Client: The target is an (S)-ureidoglycine aminohydrolase cupin domain-containing protein from bacteria.

Target sequence: MPNDNAARVLHVSVVDAPLEPAPIPAQDIVSGAPEAFVTLLWRNEEGTLFNGVWHCTPGTFYLDHPDETVAFIEGRATVTPEGGEPVELTAGDAGFFPNGTRVLWEVHETVRKAFHNHDPNGRLLAGG

Starting minibinder: GKLTKEDAYEIKAEIEELKEDAYSDDEEVRKAAMARVNELLNEVAERLKEEFSPEKVDEFMRIYGPFLYLLPDNLEILRRR

Structure prediction before any mutation:
């Protein structure tokens, strides 16, 4: 329950939390049948800062990223920003995706990650 | 027609019912659940375009679309802005 108690530490199990289905739009899937799930831990009133847990099974697809700081708890993926070099992320890695980046994700082993996102300019909101 | 608060609560309830199937060991059951969630996402987007510009709806759906289980609250945020 986001924002219902500002006086306490909010928490979630990154490893075990049940998540909600958040399928990747078919138009963004390149190959495979990736199944994605997400939950928010917290978000600000404006919706420009939000964080939570994401889980995704193998497949290849595009995602548009706000500023995202991420810690991988499980899995292995290769992420390639548009016009950039691929980076492999695996359990124990942290990563940062700059705001306004369209990224090719190749999930090789089911990923589970904790993320914190910031979209201060609304670029992802406006960039449709 | 426009997406009502009642519609949003019905969608939230359906997402909550689909959650078990989305975690099923049976691949066909999982795929059907995910396909239904995608249908609901598309319905939300199309009905919001009756009220808001396509650009604003695309923006909303990218930020809030994955969180259909929070649709009633997320609509309140959208309509406040």
């Amino acid at each position: 329950m986001p924002n219902d108690n500002a006086a306490r530490v909010l928490h979630v199990s990154v490893v075990d939390a049940p998540l909600e289905p958040a399928p990747i739009p078919a138009q963004d899937i390149v190959s495979g049948a990736p199944e994605a799930f997400v939950t928010l831990l917290w978000r600000n009133e404006e919706g420009t800062l939000f964080n939570g847990v994401w889980h995704c099974t193998p497949g290849t697809f595009y995602l548009d990223h706000p500023d995202e700081t991420v810690a991988f708890i499980e899995g292995r993926a290769t992420v390639t920003p548009e016009g950039g070099e691929p980076v492999e992320l695996t359990a124990g890695d942290a990563g940062f995706f700059p705001n306004g980046t369209r990224v090719l994700w190749e999930v090789h082993e089911t990923v589970r990650k904790a993320f914190h996102n910031h979209d201060p300019n609304g670029r992802l909101l406006a960039g449709g | 027609g426009k997406l009502t608060k009642e519609d949003a609560y019905e969608i939230k309830a359906e997402i909550e019912e689909l959650k078990e199937d989305a975690y099923s060991d049976d691949e066909e059951v999982r795929k059907a659940a995910m396909a239904r969630v995608n249908e609901l996402l598309n319905e939300v987007a199309e009905r919001l375009k009756e009220e808001f510009s396509p650009e604003k709806v695309d923006e909303f759906m990218r930020i809030y679309g994955p969180f259909l289980y929070l649709l009633p609250d997320n609509l309140e945020i959208l309509r406040r802005r």

Consultant: All structures and outcomes here are model predictions, not experimental results.

Client: Does A22I/D73E make this a better binder?

Consultant: No, it is predicted to be worse, so the starting design remains the parent. Binder A22, in helix 1, sits against target P21 and F37, while binder D73 only grazes target R43. The variant cannot be placed reliably. Isoleucine may crowd a space suited to alanine, though either substitution could be responsible.

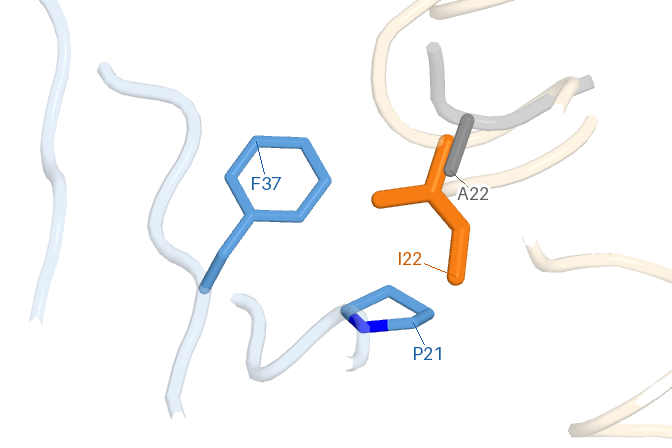
A22I, overlaid on the parent's pose near target P21 and F37, with the old side chain gray, the new one orange and target residues blue. Throughout, dashed lines are the polar contacts of just the one model drawn; the text follows the consensus of the predictions, so the two can differ.

Client: How does A22L/N74S affect the thermodynamic favourability of binding?

Consultant: Predicted favourability drops sharply, and no dependable binding mode emerges. Leucine again adds bulk beside target P21 and F37, and serine may be too short to keep binder N74's hydrogen bond from helix 4 to target R43.

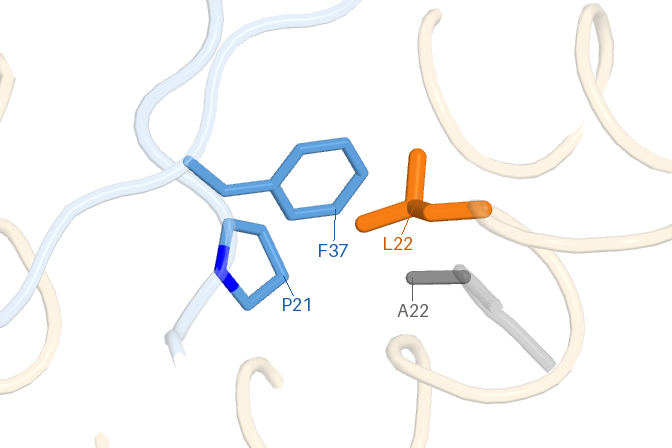
A22L beside target P21 and F37.

Client: Say whether M34E/F67M raises binding.

Consultant: It doesn't; it lowers predicted binding and leaves the pose uncertain. Binder M34, in helix 2, lies against target P21, P23, E35 and F37, a largely nonpolar patch whose acid could repel glutamate. In the binder's loop, methionine may also cover target V38 and L40 less well than the F67 ring.

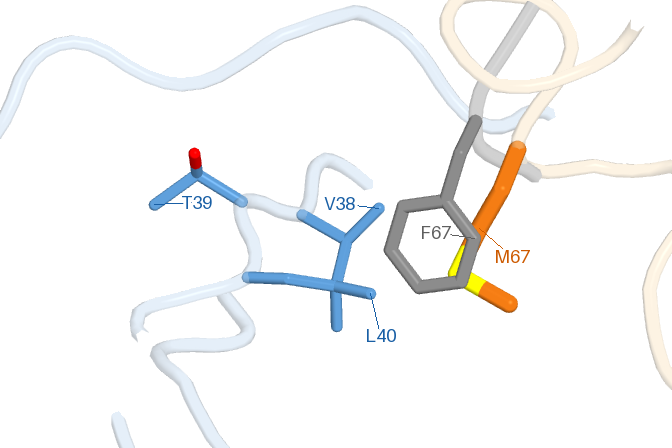
F67M with target V38, T39 and L40.

Client: Does D58E/R62P retain, exceed or fall short of the parent's binding?

Consultant: It is predicted to fall far short, with no clear docking position. Binder D58 has no lasting contact and R62 merely brushes target D64 and L125, so lost contacts explain little. Proline lacks the backbone hydrogen a helix needs and may distort helix 3.

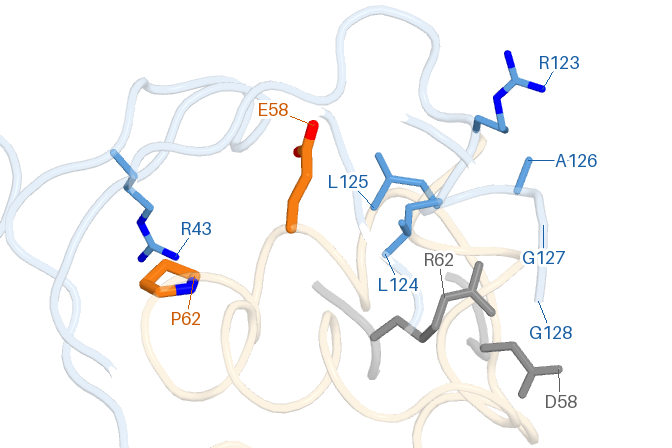
D58E/R62P overlaid on the parent's pose, with target R43 and R123 through G128.

Client: What would you expect Y69D to do to binding strength, if anything?

Consultant: I would expect it to weaken binding. Binder loop residue Y69 rests on target E20 and hydrogen-bonds to target T39 and the L40 backbone. The variant's placement is unresolved, but aspartate probably cannot reach those partners and would bring negative charge near E20.

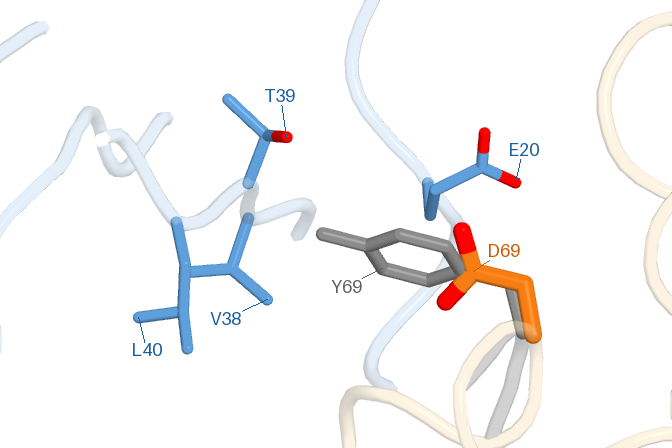
Y69D overlaid on the parent's pose, with target E20, V38, T39 and L40.

Client: Is K19R/Y64E a better binder?

Consultant: No, it is predicted to be about the same. Arginine keeps binder K19's salt bridge from helix 1 to target E20, but loses target P18. Binder position 64 trades glancing contacts with target R43 and G47 for packing against L124, while binder M34 loses target F37. These shifts may be minor or may cancel.

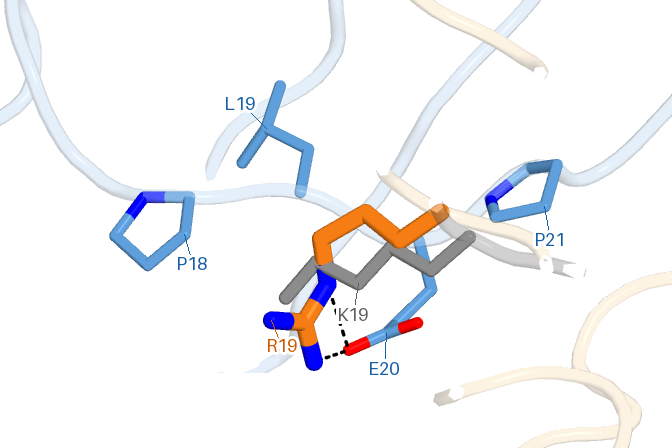
K19R beside target P18, L19, E20 and P21.

Client: How is the favourability of binding affected by Y23H/P66F?

Consultant: It rises greatly in the prediction, and this design becomes the parent. Binder H23 keeps tyrosine's hydrogen bond to the target L19 backbone and its contact with F37, though packing against L19 goes. In helix 3, binder P66 only skims target P21, A22 and V38, whereas F66 settles against A22. The ring plausibly buries more nonpolar surface, but neither substitution can be credited alone.

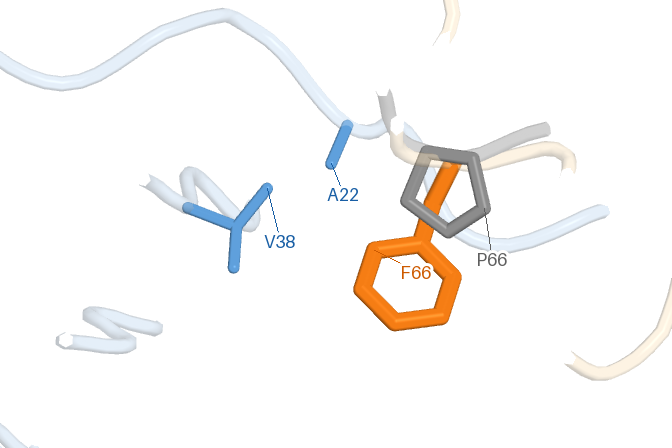
P66F with target A22 and V38.

Client: Say whether K19R/E59I raises binding over this new parent.

Consultant: It doesn't; computed binding falls. Binder R19 still pairs with target E20 but loses P18 and L19. In helix 3, binder E59's salt bridge to target R123 gives way to isoleucine packing against L124. Extra packing elsewhere, including binder L41 against target P23, apparently does not compensate.

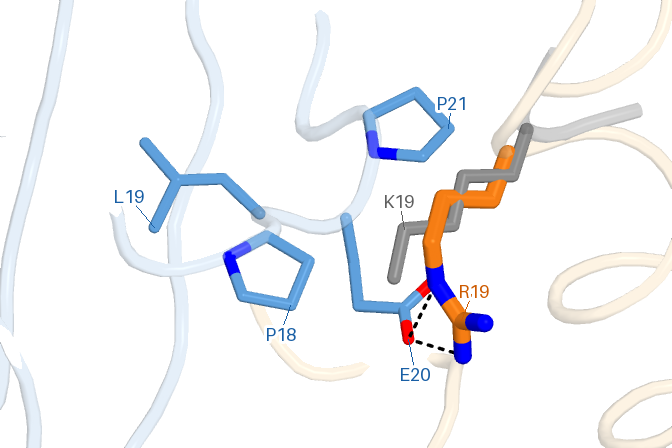
K19R with target P18 through P21.

Client: Determine whether H23L/V37L retains, exceeds or falls short of the parent's binding.

Consultant: It falls short in the model. Binder L23 still touches target F37, but cannot make histidine's hydrogen bond to the target L19 backbone. Binder L37 meets target P21 and P23 as valine does, yet its helix 2 neighbours M34 and N38 lose P23, suggesting that the larger side chain displaces them.

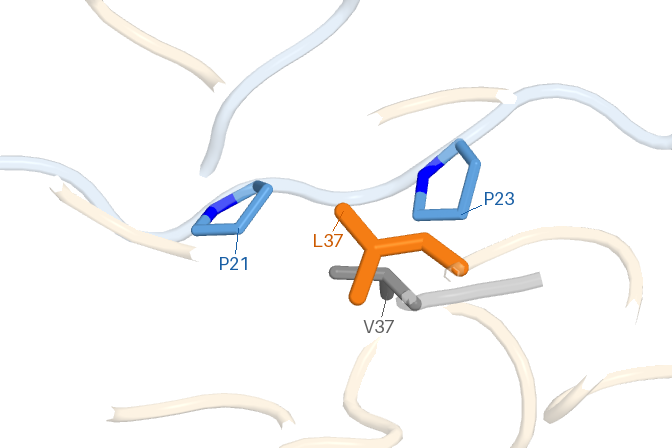
V37L beside target P21 and P23.

Client: What would you expect from F60I?

Consultant: Weaker predicted binding. Binder F60, in helix 3, leans on target L125, whereas isoleucine meets L124. New contacts form elsewhere, but binder F66 loses target A22 and binder N74 loses its hydrogen bond to target R43. The ring may help seat the whole helix.

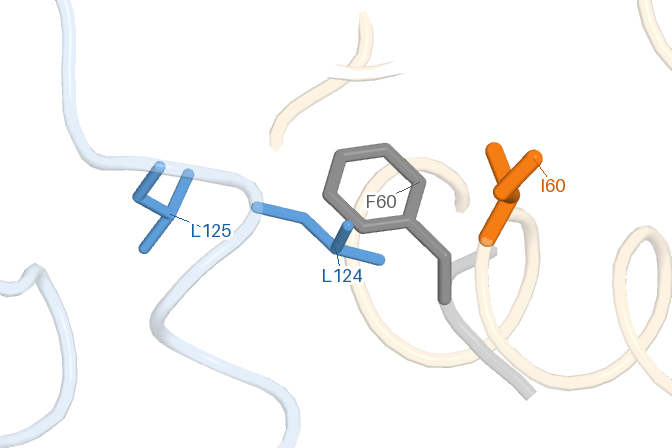
F60I with target L124 and L125.

Client: Does F67D make a better binder?

Consultant: No, a far worse one is predicted, with no trustworthy pose. In this parent, binder F67 covers target V38, L40 and F50. Aspartate would remove that packing and put a charge against a hydrophobic patch, where shedding its water is probably costly.

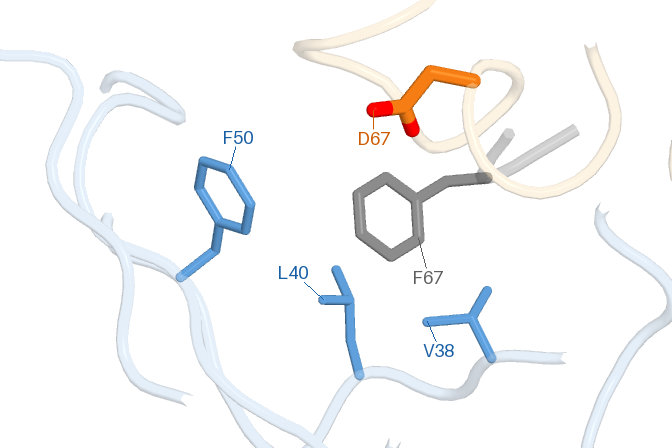
F67D overlaid on the parent's pose, with target V38, L40 and F50.

Client: How does Y64H affect the favourability of binding?

Consultant: It is essentially unaffected in the model, and the parent stays. Binder Y64, in helix 3, hydrogen-bonds to the target G47 backbone and touches L125. Histidine instead bonds to target R43 and rests against G47, seemingly an even exchange, although binder R62 now lies near the like-charged target R102.

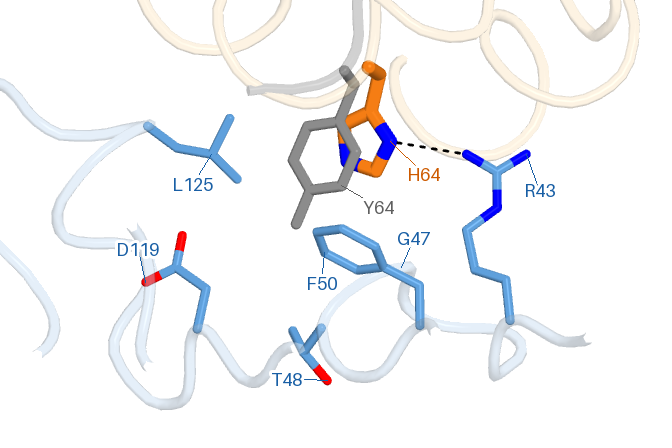
Y64H among target R43, G47, F50 and L125.

Client: Say whether R30Q raises binding.

Consultant: It doesn't; it lowers predicted binding greatly. Binder R30, in helix 2, lies along target E35 and forms a salt bridge with it. Neutral glutamine manages only a hydrogen bond. Since the design suffers despite added packing at target L124 and L125, the charge pair appears important.

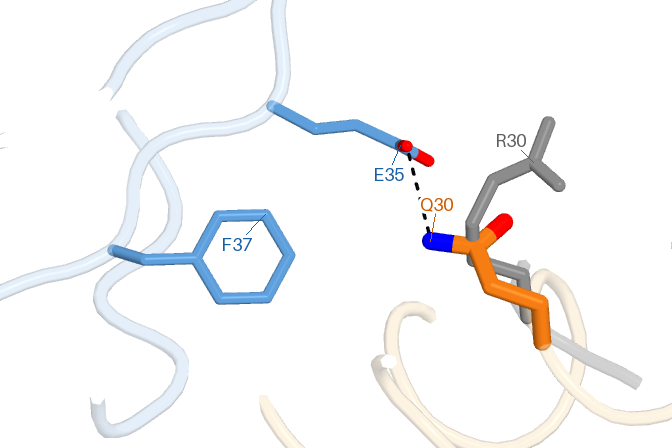
R30Q with target E35 and F37.

Client: Does Y64M retain, exceed or fall short of the parent's binding?

Consultant: It is computed to fall short. Methionine loses tyrosine's contacts with target G47 and L125 and finds no stable replacement. Binder I63 gains target L125, but binder F66 loses target A22. Histidine here, and glutamate in the earlier pair, both find new partners, which may explain why they are tolerated.

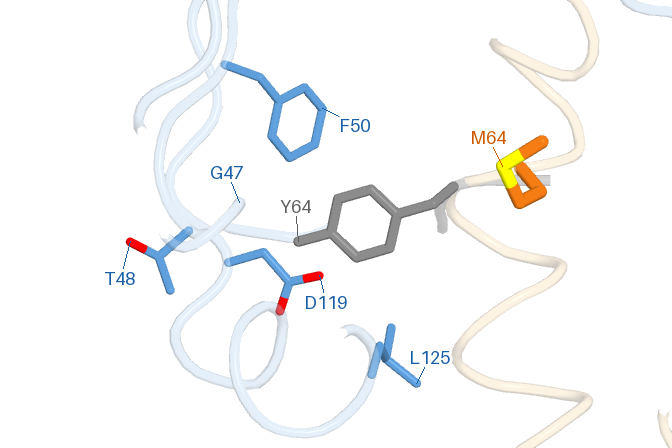
Y64M among target G47, F50, D119 and L125.

Client: What should K19E/D73N do to binding strength, if anything?

Consultant: It is expected to weaken it greatly, and the binder has no well-defined placement. Binder K19 pairs with target E20, so glutamate would turn attraction into repulsion. That seems the likelier cause, since binder D73 hardly reaches target R43, but the two substitutions are not separated.

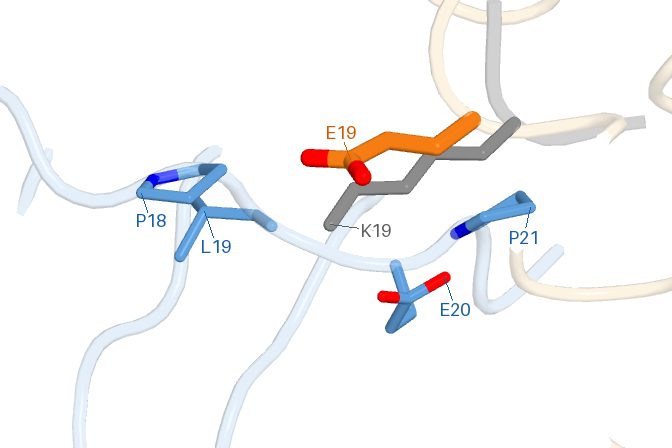
K19E beside target P18, L19, E20 and P21.

Client: Does E59Y make this a better binder?

Consultant: Yes, it is predicted to, and this design becomes the parent. Binder position 59 gives up its salt bridge to target R123, but tyrosine hydrogen-bonds to target D119 and packs against D119, N121 and L125. A broad ring with a polar tip seems to suit this mixed surface; the earlier isoleucine could offer only packing.

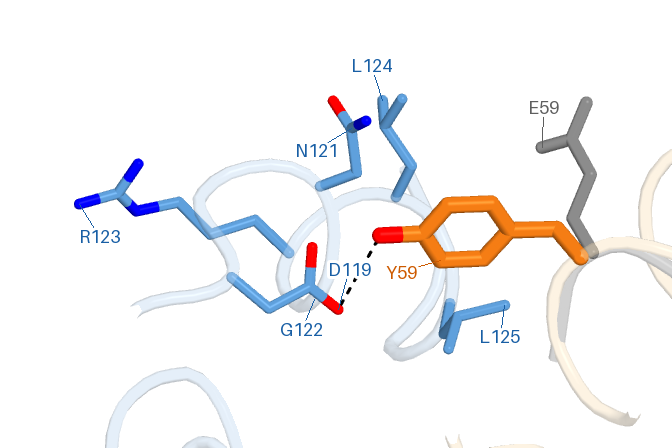
E59Y with target D119, N121, R123 and L125.

Client: How does L41R affect the favourability of binding?

Consultant: Predicted favourability goes up, and the substitution is kept. Binder position 41, in helix 2, shifts its contact from target P23 to P25. Binder N38 gains a hydrogen bond to the target I24 backbone, and binder F66 gains target I24 and P25. Arginine makes no salt bridge, so the benefit may come from closer seating along this target loop.

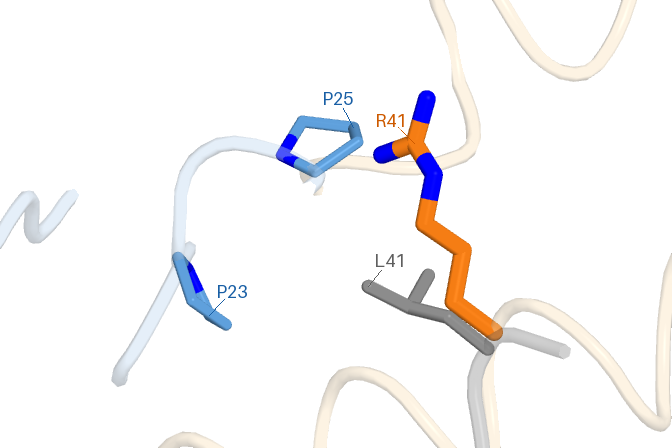
L41R beside target P23 and P25.

Client: Which design is best overall?

Consultant: The one carrying Y23H/L41R/E59Y/P66F. It is predicted to bind far better than the start, with a confidently modelled interface.

Its sequence: GKLTKEDAYEIKAEIEELKEDAHSDDEEVRKAAMARVNELRNEVAERLKEEFSPEKVDYFMRIYGFFLYLLPDNLEILRRR

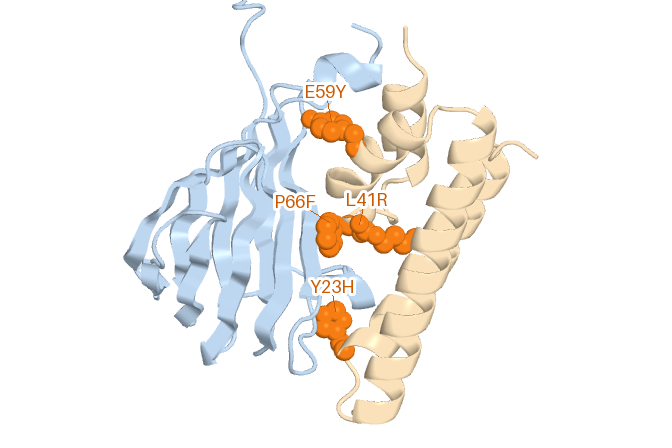
The final complex, with the target pale blue, the binder pale orange and the Y23H/L41R/E59Y/P66F side chains as orange spheres.

Client: What does this target want from a binder?

Consultant: The predictions favor a hydrophobic centre, with binder F67 over target V38, L40 and F50, and binder F60 against target L125. Binder F66, introduced together with H23, extends that packing along target A22, I24 and P25.

Around it, they favor positive side chains at binder positions 19 and 30, facing target E20 and E35, and a long arginine at 41 reaching target P25. Rings that can hydrogen-bond suit binder positions 59, 64 and 69: tyrosine at all three, with histidine tolerated at 64.

They disfavor aspartate at binder positions 67 or 69, removing the charge at 30, isoleucine at 60 and methionine at 64. Less certainly, because the evidence comes from paired substitutions, they argue against extra bulk at binder positions 22 and 37, leucine at 23, acids at 19 and 34, and proline at 62 within helix 3.